Target, tRNA_anti-like from Pseudomonas: MLLGMAITGWYYLGGNSVRTTSDMVLESYFSRQPIASVTARDIISAYEQNEVSADRSYRGSIVDVSGYIASIKKDLSDDLYITLDGAGASRYRSVQAYFSPDLANRLASLRKGQAIVVRCRIEGLFINVRGRDCTLP

Starting binder: MKKSKEDKKEDKEEKKEVLKIKLKLLGKFLKKLLKAKKEGKISDEDFKKLLKFFLVDLDEFLEDMEEFKKE

Computed backbone of the complex, before any changes:
């Protein structure tokens, strides 16, 4: 299977002008499998304790992050995001999870305080931990 | 039920401390970002991206400050 996928991907990635339905399905399948499930508290704490180690564990990877919704917002660019706050010593930081506009109706049905899991590609710690391309698994 | 007067005072002091920490982090981030740009250590594209991150966090802080003043 990996060898067949590599050969197929080679032909289409070399062209880049045409993507097949099977390429899209494979990218969706592999790119959406999380490597870990963590709480917002734990991933924030990991980044605070050792940003180098946390980046090795999470940055660029798909991670399921669980927590309680602190806010559901648009940013200054009208991009949709949810915050999941830290706790205890890390209560001043959050996970900021960004979603495609296609998920606006799903986000509109959520409420502050609700327990939730967001599946995100982790970008790292800047001031808060940021996730992009998030979905609701 | 309703929180006691002492519980409300403790909650307000905790929120104030959180705001102080957030402001400190915002200041540190901006200083590092501007220094990196001045020294040519980041591209224009990366500067714009990180500046957008900063502005989101600043907006959240300003909203938190406004809510704190209402209490």
């Amino acid at each position: 299977m990996l060898l067949g996928m590599a050969i197929t991907g080679w032909y289409y990635l070399g062209g880049n002008s045409v993507r097949t339905t099977s390429d899209m399905v494979l990218e969706s399948y592999f790119s959406r499998q999380p490597i870990a499930s963590v709480t917002a508290r734990d991933i924030i704490s990991a980044y605070e304790q050792n940003e180098v180690s946390a980046d090795r564990s999470y940055r660029g990877s798909i991670v399921d992050v669980s927590g309680y919704i602190a806010s559901i917002k648009k940013d200054l660019s009208d991009d949709l995001y949810i915050t999941l706050d830290g706790a205890g010593a890390s209560r001043y930081r959050s996970v900021q999870a960004y979603f495609s506009p296609d998920l606006a109706n799903r986000l509109a049905s959520l409420r502050k305080g609700q327990a939730i899991v967001v599946r995100c590609r982790i970008e790292g710690l800047f001031i808060n931990v940021r996730g992009r391309d998030c979905t609701l698994p | 039920m309703k929180k006691s007067k002492e519980d409300k005072k403790e909650d307000k002091e905790e929120k104030k401390e959180v705001l102080k920490i957030k402001l400190k982090l915002l200041g540190k981030f901006l200083k590092k970002l501007l220094k990196a740009k001045k020294e040519g250590k980041i591209s224009d594209e990366d500067f714009k991206k990180l500046l957008k991150f900063f502005l989101v966090d600043l907006d959240e802080f300003l909203e938190d400050m406004e809510e704190f003043k209402k209490e």

All structures and outcomes described here were computed from models of the binding interface, and none was measured.

## Mutant 1: F53I

Phe53, on the binder's second helix, rested against target Phe126 and Arg130. With F53I, the binder was predicted to bind better than the starting design and replaced it as the reference, the best design so far. Isoleucine kept both contacts, while binder Lys22 and Leu25 left target Tyr92. A compact, branched side chain may have suited this surface better than a ring.

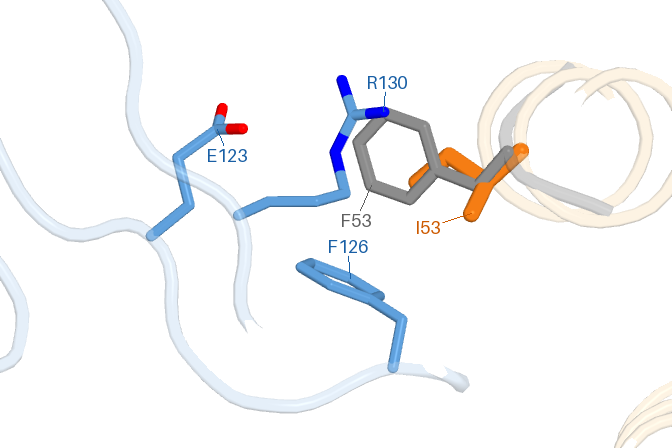
F53I beside target Glu123, Phe126 and Arg130, with the old side chain gray, the new one orange and target residues blue. Throughout, dashed lines are the polar contacts of just the one model drawn; the text goes by what most predictions agree on, which may be fewer bonds.

## Mutant 2: I21F/E63K

Ile21, on the binder's first helix, lay against target Tyr92, and Glu63, on the second, formed a salt bridge with target Lys73. The mutant was expected to be a much weaker binder. No reliable pose emerged, so crowding at Tyr92 and repulsion from Lys73 remained conjectures.

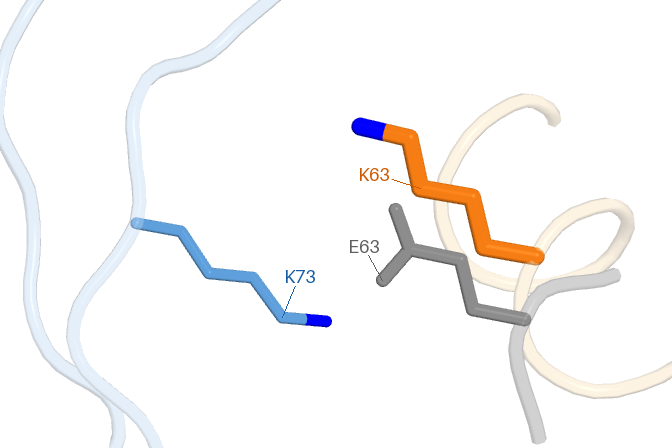
E63K near target Lys73.

## Mutant 3: E14Q/V56L

Binder Glu14 paired with target Arg91, and binder Val56 sat against target Asp75 and Tyr81. This combination underperformed badly in silico. It could not be placed with confidence; the lost charge, the longer leucine or both may have been responsible.

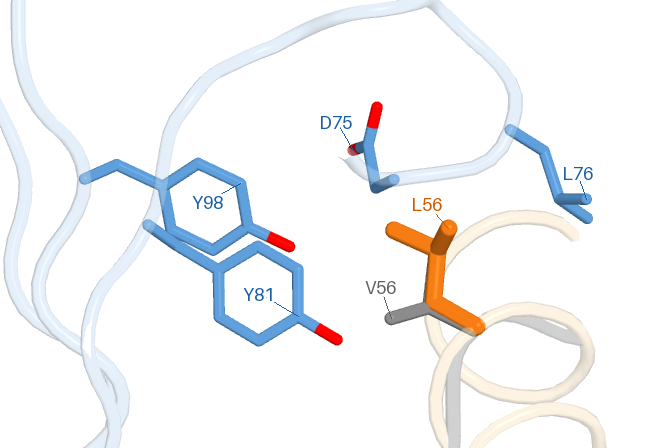
V56L laid onto the earlier design's pose, with target Asp75, Leu76, Tyr81 and Tyr98.

## Mutant 4: F54W/D57P

Binder Phe54 grazed target Ile127, while Asp57 packed against it and hydrogen-bonded to target Gln96 and Asn128. The mutant was predicted to bind far more weakly. Both new residues met Ile127, but the bonds from position 57 disappeared, and binder Glu60 lost its bond to Gln96. Proline, which also distorts helices, was the likelier cause, although it was not tested alone.

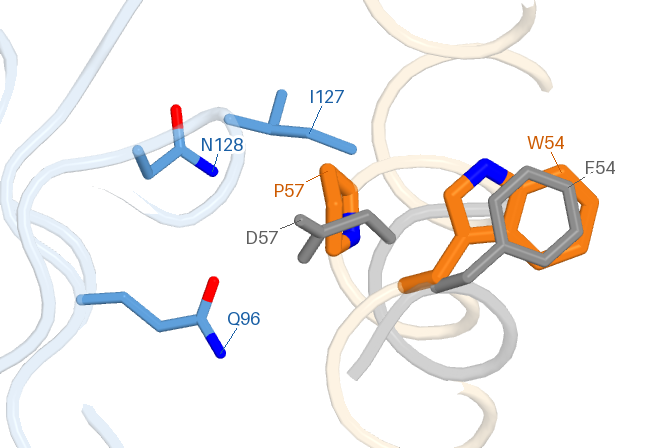
F54W/D57P with target Gln96, Ile127 and Asn128.

## Mutant 5: E14L

This single change replaced the binder glutamate that bridged to target Arg91. The result was a poorer predicted binder. Leucine still touched the arginine but could not pair with its charge, suggesting that the salt bridge was worth more than nonpolar contact.

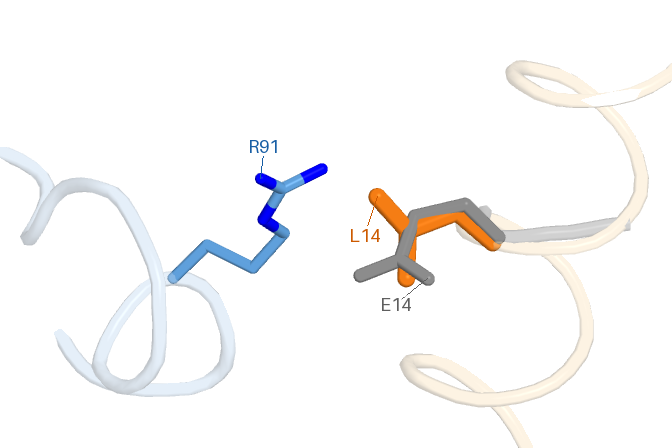
E14L and target Arg91, with the old binder laid onto the new pose.

## Mutant 6: I21S/L55W

Binder Ile21 leaned on target Tyr92, and binder Leu55 only brushed target Leu76. Predicted binding was far worse. Ser21 and Trp55 each contacted the same partner, and binder Lys52 lost a hydrogen bond to target Ser77. Serine may have covered the tyrosine poorly, or tryptophan may have crowded the Leu76 loop.

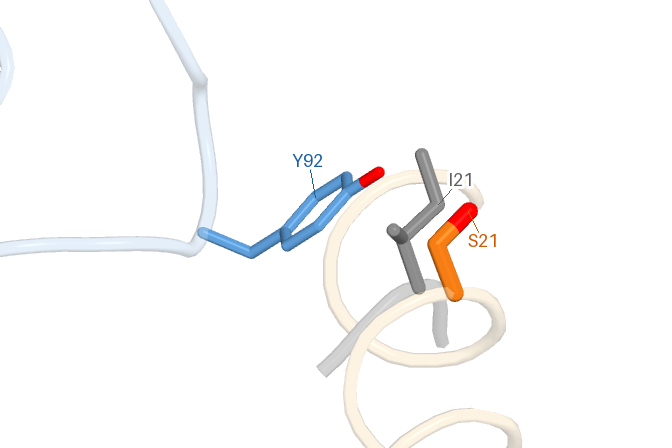
I21S beside target Tyr92.

## Mutant 7: L25A/L50Y

In the reference, Leu25 touched target Arg93 and Leu50 touched target Phe126. The mutant underperformed in silico. Tyr50 stayed on Phe126, whereas Ala25 lost Arg93 and scarcely reached target Tyr92 and Ile127. The gap left by alanine was a plausible cause, though the tyrosine may have contributed.

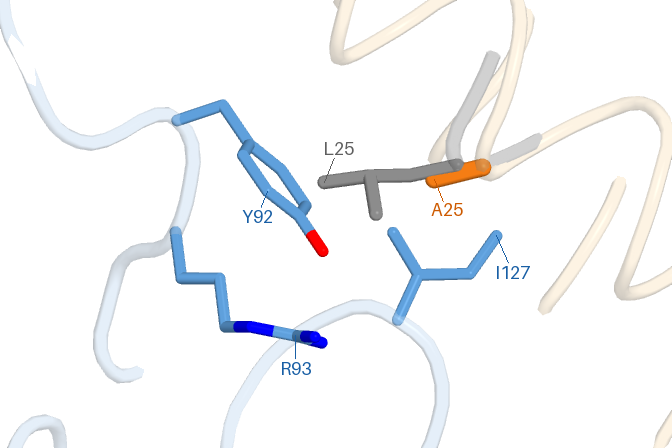
L25A among target Tyr92, Arg93 and Ile127.

## Mutant 8: I21V/L25I

Binder Ile21 and Leu25, a helical turn apart, contacted target Tyr92 and Arg93, respectively. The mutant was predicted to bind more tightly and became the reference. Val21 retained Tyr92, and Ile25 spanned both Arg93 and target Ile127. Binder Leu26 and Phe54 also settled on Ile127, and Lys52 paired with target Asp75, although Glu60 lost its bond to target Gln96. Together, the two changes probably let the helices close more snugly around Ile127.

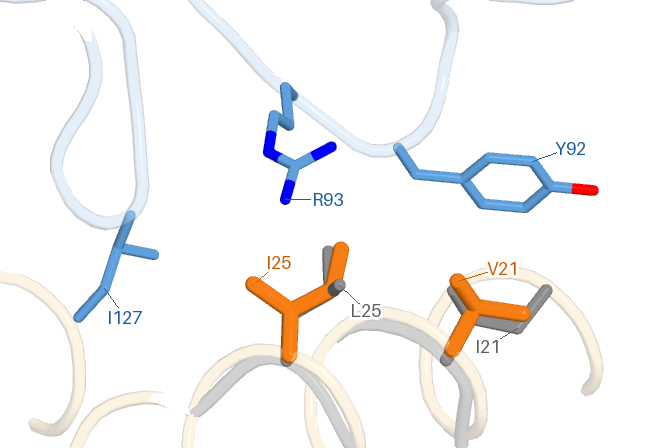
I21V/L25I with target Tyr92, Arg93 and Ile127.

## Mutant 9: V18Q/E60I

Binder Val18 lay against target Arg91 and Tyr92, while binder Glu60 hydrogen-bonded to target Tyr81 and Thr83. A much weaker binder was expected from this pair. Gln18 kept only Tyr92, and Ile60 touched Tyr81 without either bond. Each side chain seemed mismatched to its site, one too polar and the other unable to engage the hydroxyl groups.

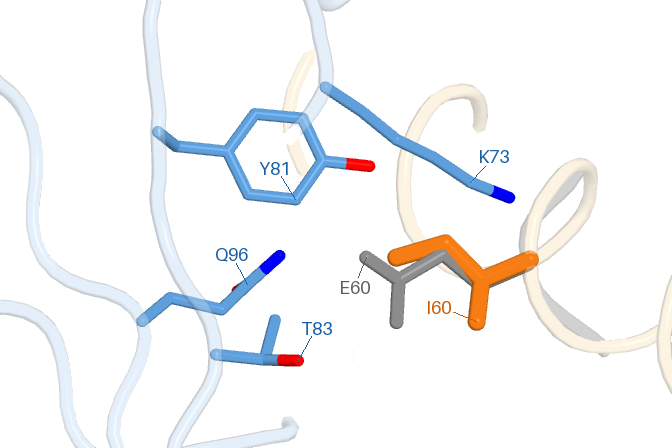
E60I with target Lys73, Tyr81, Thr83 and Gln96.

## Mutant 10: K52Y/L55I

Binder Lys52 formed salt bridges with target Asp75 and Asp79 and a hydrogen bond with Ser77; binder Leu55 skimmed target Leu76. Predicted binding was essentially unchanged, and the reference was kept. Tyr52 hydrogen-bonded to Asp75, Ser77 and the loop backbone, and both new residues packed against Leu76. These gains may simply have offset the lost salt bridges.

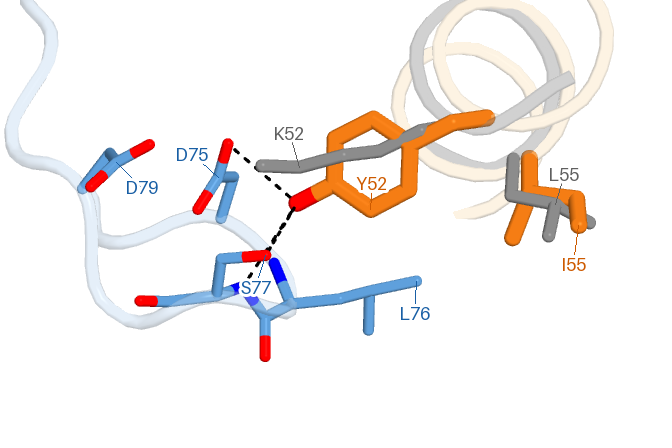
K52Y/L55I with target Asp75, Leu76, Ser77 and Asp79.

## Mutant 11: L26F

Leu26, on the binder's first helix, rested on target Ile127. With phenylalanine there, the binder was predicted to bind much worse. The contact persisted, and the only loss was the bridge from binder Lys52 to target Asp75. This hardly explained so large an effect, though the ring may have been too bulky.

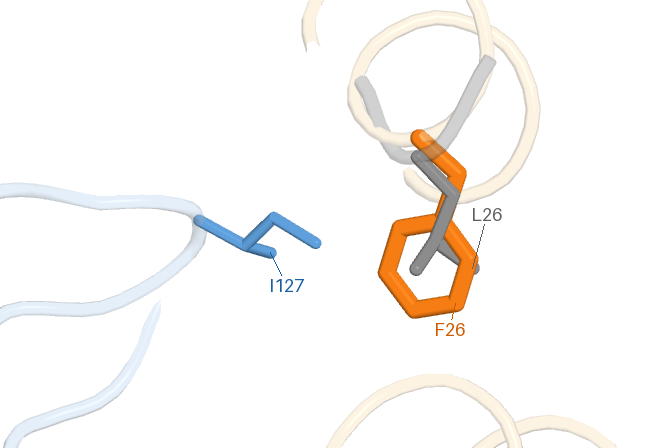
L26F beside target Ile127.

## Mutant 12: I53L

Binder Ile53, introduced earlier, contacted target Phe126 and Arg130. Its isomer leucine gave a far poorer predicted binder. Both contacts survived, but binder Phe29 lost touch with Phe126. Since isoleucine had also outperformed phenylalanine in silico, its branching close to the backbone probably mattered more than hydrophobicity alone.

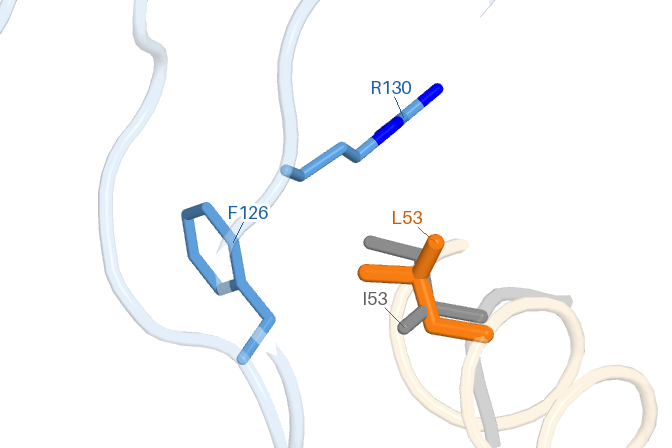
I53L with target Phe126 and Arg130.

## Mutant 13: E17D/F54Y

Binder Glu17 made only glancing contact with target Tyr92, and binder Phe54 lay on target Ile127. The mutant performed about the same in silico and was not carried forward. Both contacts were preserved, suggesting room for a shorter acid and an added hydroxyl.

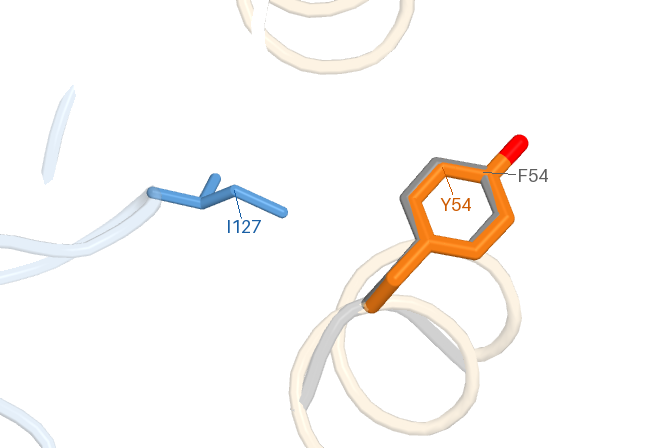
F54Y and target Ile127, with the old binder laid onto the new pose.

## Mutant 14: V18F/D57Y

Binder Val18 touched target Arg91 and Tyr92, and binder Asp57 bonded to target Gln96 and Asn128. The mutant was predicted to bind far more weakly. Its placement was too uncertain to assign contacts, but either ring could have overfilled a site that had held a small residue.

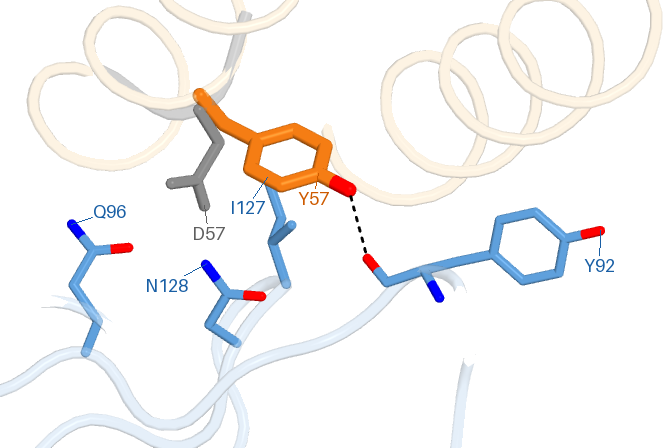
D57Y with target Tyr92, Gln96, Ile127 and Asn128.

## Mutant 15: V56T/D57N

Binder Val56 sat against target Asp75 and Tyr81, next to Asp57 with its bonds to target Gln96 and Asn128. This mutant outperformed the reference in silico and took its place. Both new residues kept those contacts, and binder Glu60 regained its bond to Gln96, while Phe54 left target Ile127. Threonine may have suited the polar surroundings, and asparagine may have relieved charge crowding near Glu60, but their contributions were not separated.

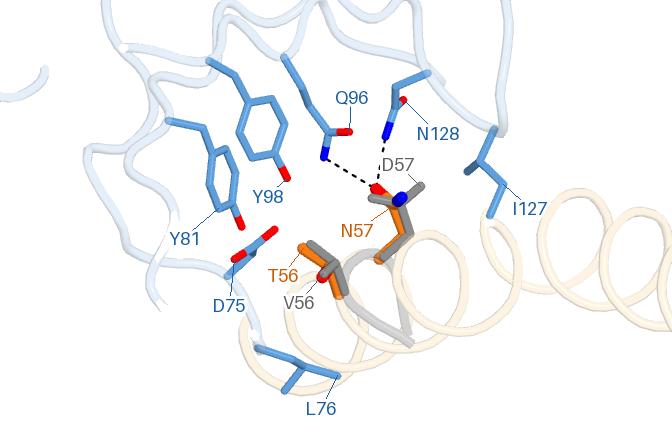
V56T/D57N with target Asp75, Leu76, Tyr81, Gln96, Tyr98, Ile127 and Asn128.

## Mutant 16: E17F/E63R

Binder Glu17 lay at the fringe of target Tyr92, and binder Glu63 paired with target Lys73. The mutant was expected to be a weaker binder and was set aside. Phe17 only grazed target Arg91 and Tyr92, while Arg63 brought a positive charge close to Lys73. Exchanging attraction for repulsion was the likely cost.

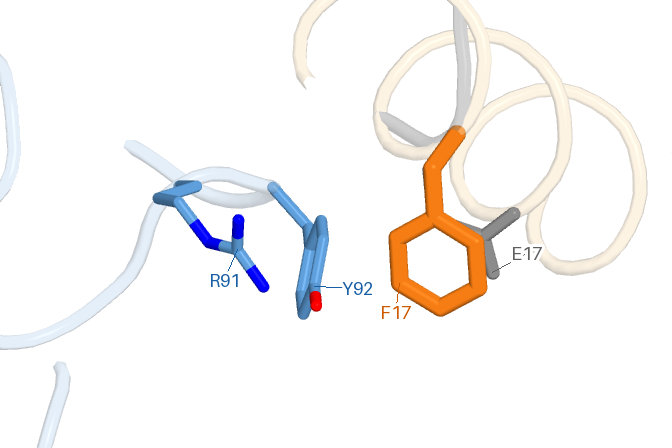
E17F with target Arg91 and Tyr92, with the old binder laid onto the new pose.

## Final design

The best design was mutant 15, carrying I21V/L25I/F53I/V56T/D57N. It had a confidently modelled interface and was predicted to bind far better than the starting binder.

Final sequence: MKKSKEDKKEDKEEKKEVLKVKLKILGKFLKKLLKAKKEGKISDEDFKKLLKIFLTNLDEFLEDMEEFKKE

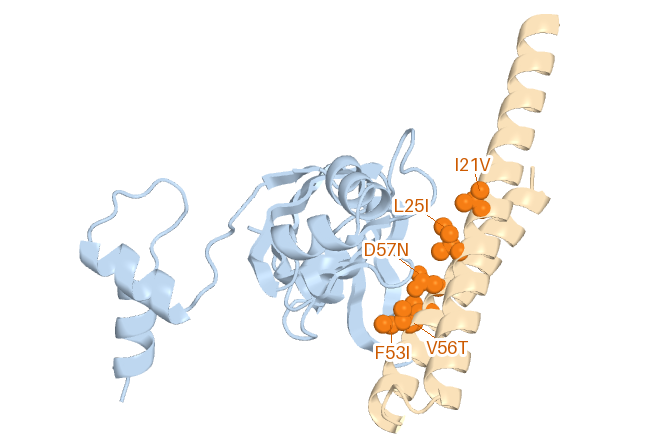
The final complex, with the target pale blue, the binder pale orange and side chains that differ from the start as orange spheres.

The predictions favored closely fitted nonpolar side chains on the target's loops: binder Val18 and Val21 on Tyr92, Ile25 and Leu26 on Ile127, and Phe29, Leu50 and Ile53 around Phe126. Shape mattered, and the clearest things to avoid were phenylalanine at 26 and leucine at 53.

On the target's polar face, they favored compact Thr56 against Asp75 and Tyr81, Asn57 bonded to Gln96 and Asn128, and Glu60 bonded to Tyr81, Thr83 and Gln96. Acidic residues at binder positions 14 and 63 complemented target Arg91 and Lys73, while 17, 52, 54 and 55 tolerated some substitution.

With less certainty, because the changes came in pairs, the predictions disfavored rings at binder positions 18, 21 and 57, very small residues at 21 and 25, proline at 57, a nonpolar residue at 60 and a positive charge at 63.